Interviewer: The target is a type II toxin-antitoxin system RelE/ParE family toxin from an unclassified Brevundimonas.

Target sequence: MIFSVSPRLAAARDVEETVDYYAMEAGQKIADRFVNALAKAYDRLAHAPEAGSPLVGAALGLNGLRTWPIAGFPYLICYQAGNGVIDIWRVLHAQRDLGKALSTSTH

Starting nanobody: QVQLQESGGGLVQAGESLRLSCAASGGTFKILLMGWFRQAPGKEREFVASISGSGSTRYAMDFVKGRFTISRDNSKNTLYLQMNSLKPEDTAVYYCAALVLLAVGGQEEVQEYWGQGTQVTVSS

All structures and binding outcomes here are computed, with no experimental backing.

What is the expected outcome of R58H in the nanobody?

Designer: Binding is likely impaired. In CDR2, R58 hydrogen-bonds to the backbone of target A58 and lies against L60 and G61. Histidine touches target A59 and G61 but loses the bond, perhaps for lack of reach. The starting design remains the parent, the best so far.

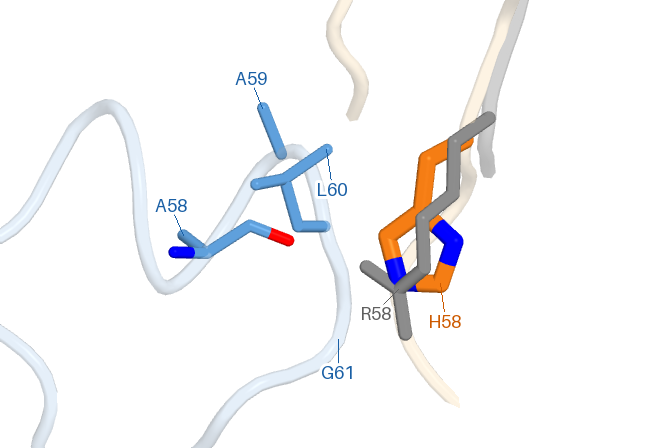
R58H beside target A58 to G61, with the old side chain gray, the new one orange and target residues blue. Each close-up shows one of several predicted models, with close polar atoms joined by dashes; the text follows the consensus of the predictions, so the two can differ.

Interviewer: How does L33R with S50L change affinity?

Designer: It is predicted to fall sharply. L33, in CDR1, covers L55, V56 and A59 on a target helix, and arginine abandons them for target L98. In CDR2, L50 adds target L55 to serine's contact with A59. Putting a charge by this nonpolar patch may be costly, but neither change is isolated.

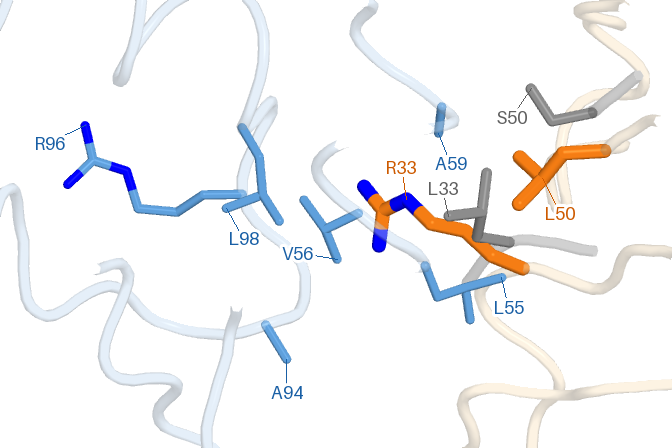
L33R and S50L with target L55, V56, A59 and L98.

Interviewer: Does E108I improve recognition of the target?

Designer: Yes, predicted recognition improves, and this mutant becomes the parent. Either residue at this CDR3 position only grazes target G72, F73 and P74, so direct contacts don't explain the gain. Elsewhere, binder F37, L99 and E109 gain contacts with target P54, L76 and F73, respectively.

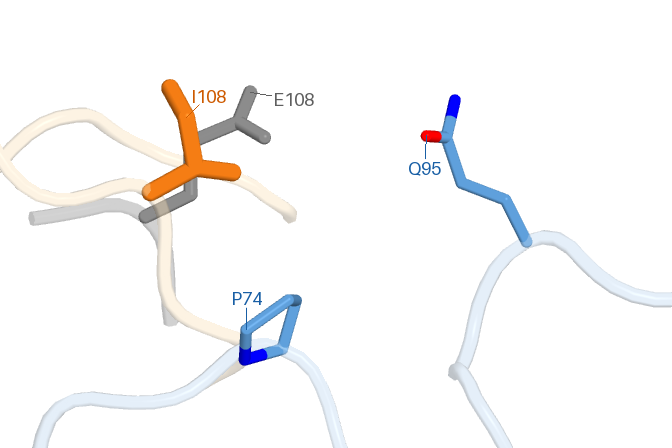
E108I near target P74 and Q95.

Interviewer: Which way does affinity move with R58Y and I108T?

Designer: Steeply downward, in the prediction. Tyrosine still touches target A59 and G61 but loses the hydrogen bond to A58. Binder T108 gains a backbone bond with target F73, yet the three contacts that arrived with I108 disappear. Either change could contribute.

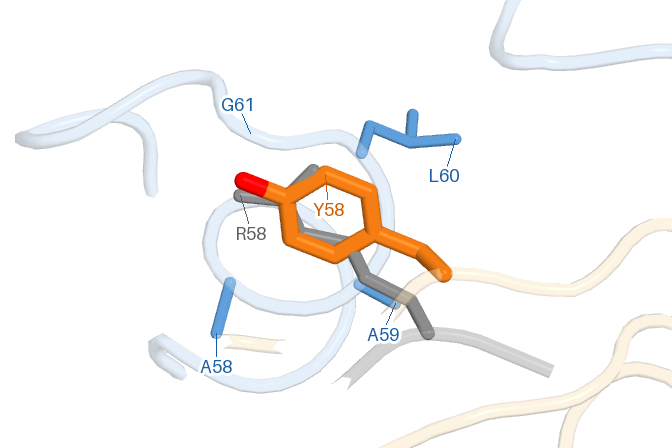
R58Y beside target A58 to G61.

Interviewer: What is expected of L33I with L99R?

Designer: Binding is likely much impaired. I33 keeps target L55 but releases V56 and A59. In CDR3, R99 stays against target L76 and adds hydrogen bonds to S53 and T67, while binder R58 loses its bond to target A58. The new bonds apparently cannot offset a looser hold on the helix.

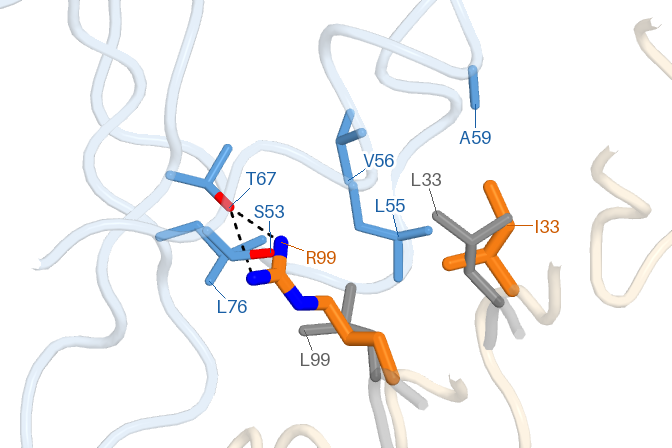
L33I and L99R with target S53, L55, V56, A59, T67 and L76.

Interviewer: How do A103Y and I108E affect affinity?

Designer: They leave predicted affinity about unchanged, so the parent stays. CDR3 position 103 makes no lasting contact either way, and E108 brushes the same target loop as isoleucine, plus H93 and Q95. Restoring glutamate has no clear cost in this pair, which cautions against calling isoleucine essential.

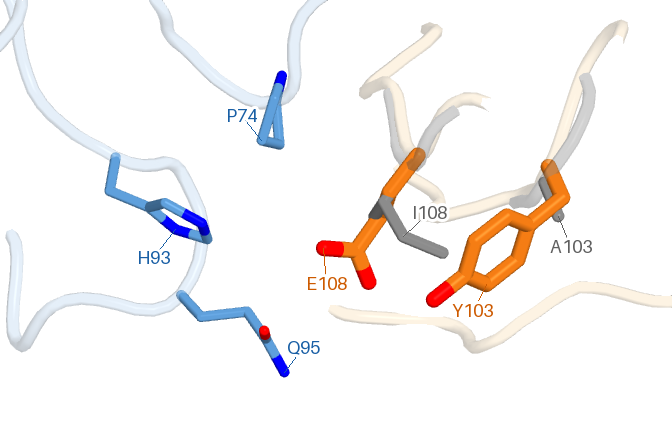
A103Y and I108E with target P74, H93 and Q95.

Interviewer: Do E109I and V110A improve recognition?

Designer: No, modelled recognition is essentially unaffected, and neither is kept. In CDR3, I109 still rests on target G72 and F73, without glutamate's hydrogen bond to the G72 backbone. V110 touches target P69, P74, Y75, L76 and A94. Alanine retains only P74 among those, but preserves the backbone-to-backbone bond with target F73, which may matter more.

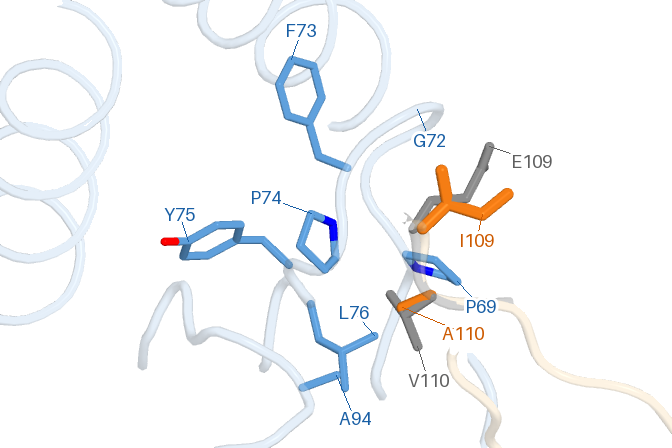
E109I and V110A with target P69, G72 to L76, and A94.

Interviewer: Where does affinity go with L32V?

Designer: Downward, as computed. Both residues at this CDR1 position touch target A94. However, binder L33, F37 and L99 lose target L55, P54 and L76, respectively, while binder K30 and Q107 gain contacts. The shorter, branched valine may shift how the nanobody sits.

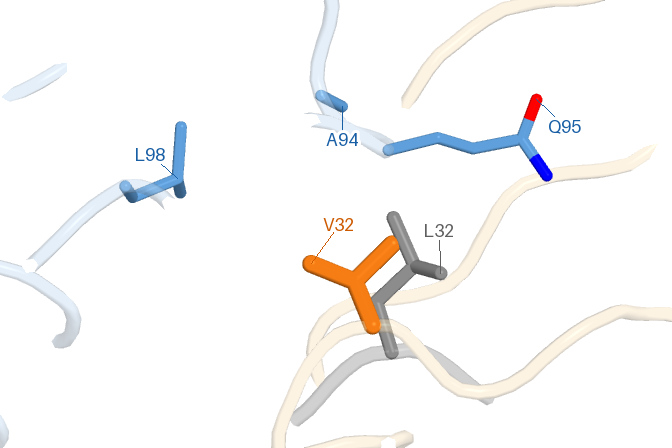
L32V near target A94, Q95 and L98.

Interviewer: What is the expected outcome of R58H with I108S?

Designer: Binding is likely far weaker than the parent's. Histidine again loses the bond to target A58. Serine bonds through its backbone to target F73 and touches P74, but binder E109 and V110 lose packing on target F73 and Y75. R58H was unfavorable alone, so it plausibly contributes.

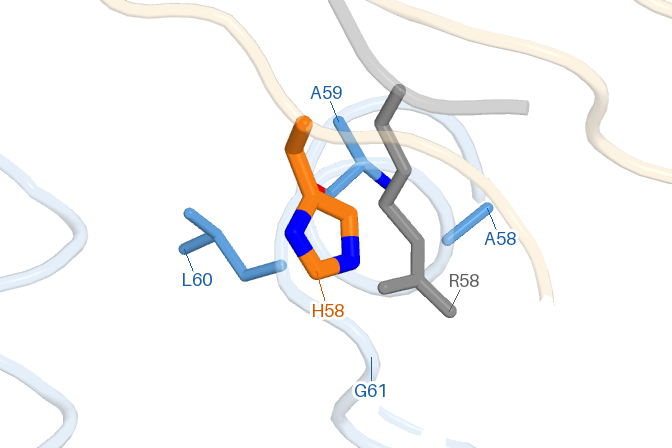
R58H alongside target A58 to G61.

Interviewer: How does L101E change affinity?

Designer: It is predicted to lower it greatly. This CDR3 leucine lies against target Q95, and glutamate keeps that contact and adds a hydrogen bond. But binder V110 loses its backbone bond with target F73 and its contact with Y75. A charge here may be costly to bury and may unsettle the loop.

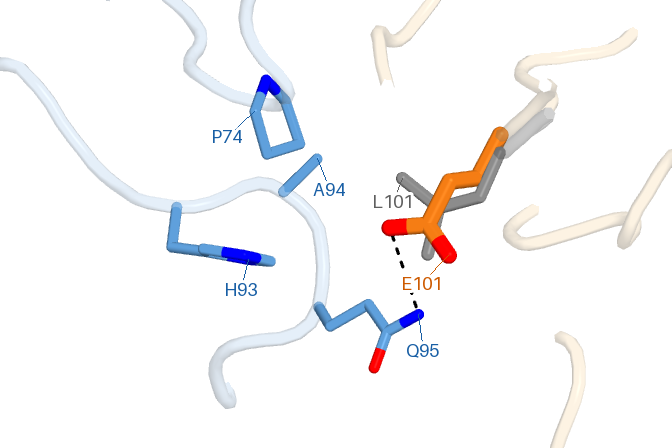
L101E among target P74, H93, A94 and Q95.

Interviewer: Does Q107E improve recognition?

Designer: No, predicted recognition is about the same, so glutamine stays. Its hydrogen bond from CDR3 to target R33 becomes a salt bridge. The added attraction may be offset by the cost of drawing charged groups away from water.

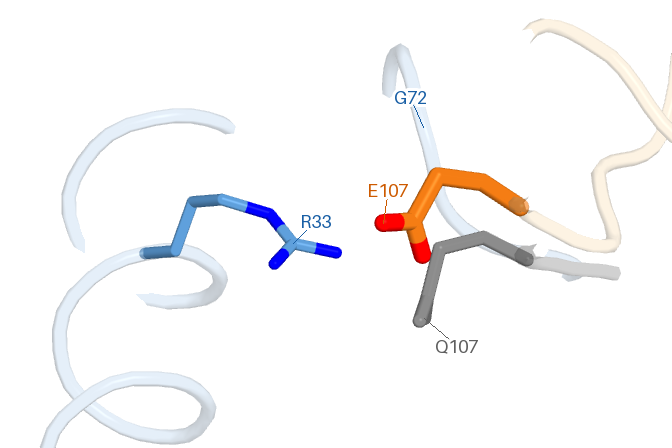
Q107E with target R33 and G72.

Interviewer: Which way does L33Y move affinity?

Designer: Downward, by prediction. Tyrosine keeps target L55, V56 and A59 and reaches L98. Yet binder V110 loses its backbone bond, and L99 and E109 lose packing on target L76 and F73. Despite some gains elsewhere, the larger ring seems to fit at CDR3's expense.

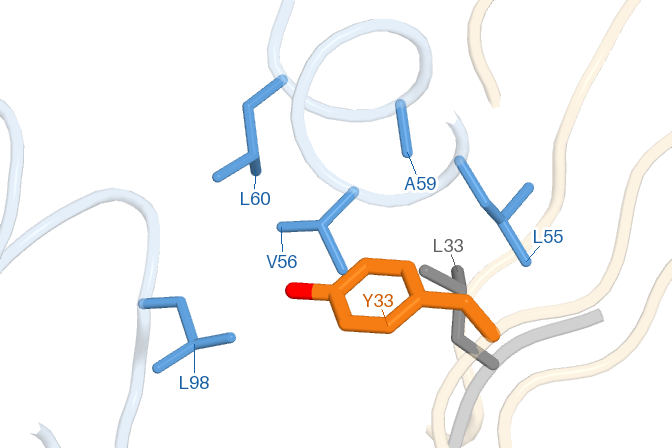
L33Y with target L55, V56, A59 and L98.

Interviewer: What is expected of V110L?

Designer: Binding is likely severely impaired. Leucine still touches target P69, P74, L76 and A94, but loses Y75 and the backbone bond with F73. Binder L99 also leaves target L76. The extra bulk may hold the two backbones apart, which fits alanine being tolerated.

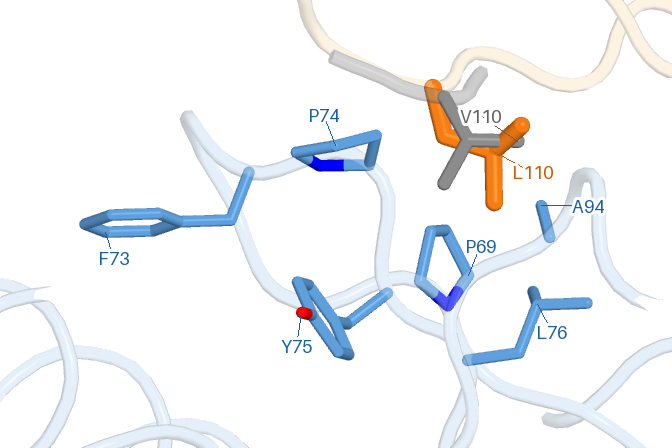
V110L among target P69, F73 to L76, and A94.

Interviewer: How do S50T and E112D change affinity?

Designer: They are predicted to leave it about level, and neither is adopted. T50 adds target A58 to its contact with A59. In CDR3, E112 hydrogen-bonds to target S53 and touches L55, whereas the shorter aspartate merely rests against S53. A gain and a loss may cancel, or both may be minor.

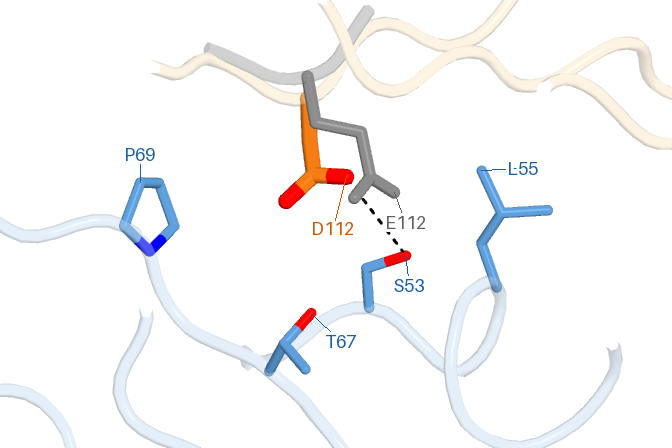
E112D near target S53, L55, T67 and P69.

Interviewer: Do V110A and E112H improve recognition?

Designer: Yes, modelled recognition improves, and this mutant becomes the parent. A110 touches less than valine but keeps target P74, L76 and the backbone bond with F73. H112 gives up target L55, retains a hydrogen bond to S53 and adds bonds to both the side chain and backbone of T67. Binder L32 also gains target Q95. Histidine's bonds are a plausible cause, though neither change appears alone.

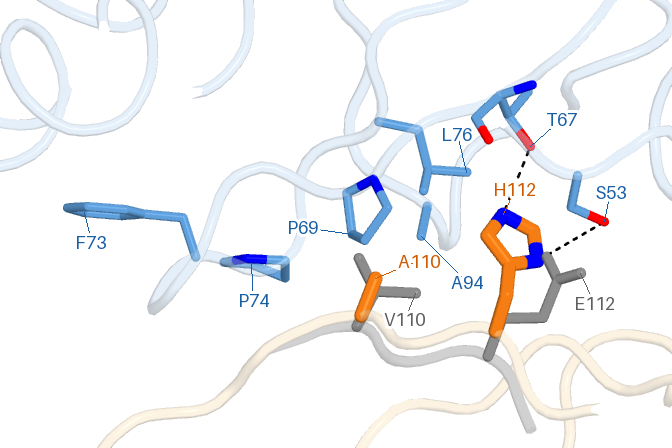
V110A and E112H with target S53, T67, F73, P74 and L76.

Interviewer: Which way does affinity move with Q107E on this parent?

Designer: Predicted affinity stays about where it is, so Q107 remains. Again a salt bridge replaces the hydrogen bond to target R33, suggesting that either pairing serves.

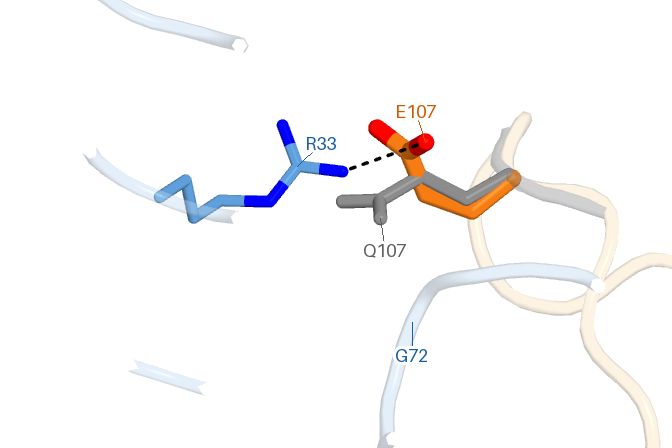
Q107E beside target R33 and G72.

Interviewer: Which design is best overall?

Designer: The one carrying E108I, V110A and E112H. It is predicted to bind far better than the start, and its interface is modelled with confidence.

Final sequence: QVQLQESGGGLVQAGESLRLSCAASGGTFKILLMGWFRQAPGKEREFVASISGSGSTRYAMDFVKGRFTISRDNSKNTLYLQMNSLKPEDTAVYYCAALVLLAVGGQIEAQHYWGQGTQVTVSS

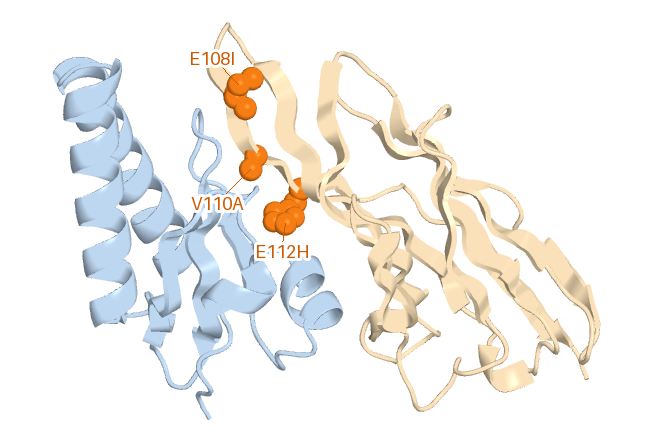
The final complex, with the target pale blue, the binder pale orange and side chains that differ from the start as orange spheres.

Interviewer: What does this target want from a binder?

Designer: The predictions favor nonpolar cover for the target helix around L55 to A59, supplied by binder L33, F37 and F47, with arginine at 58 reaching the backbone of target A58. Near target A94 and Q95, they favor leucines at binder 32 and 101.

Further along CDR3, they favor a small residue at 110, alanine or valine, that preserves the backbone bond to target F73. Alongside alanine, they favor histidine at 112, bridging target S53 and T67. Binder 107 can be glutamine or glutamate, and isoleucine at 108 is favored for unclear reasons.

They disfavor histidine at binder 58, tyrosine at 33, valine at 32, glutamate at 101 and leucine at 110. A new hydrogen bond is a poor trade when it comes with lost contacts on the target helix or the F73 loop.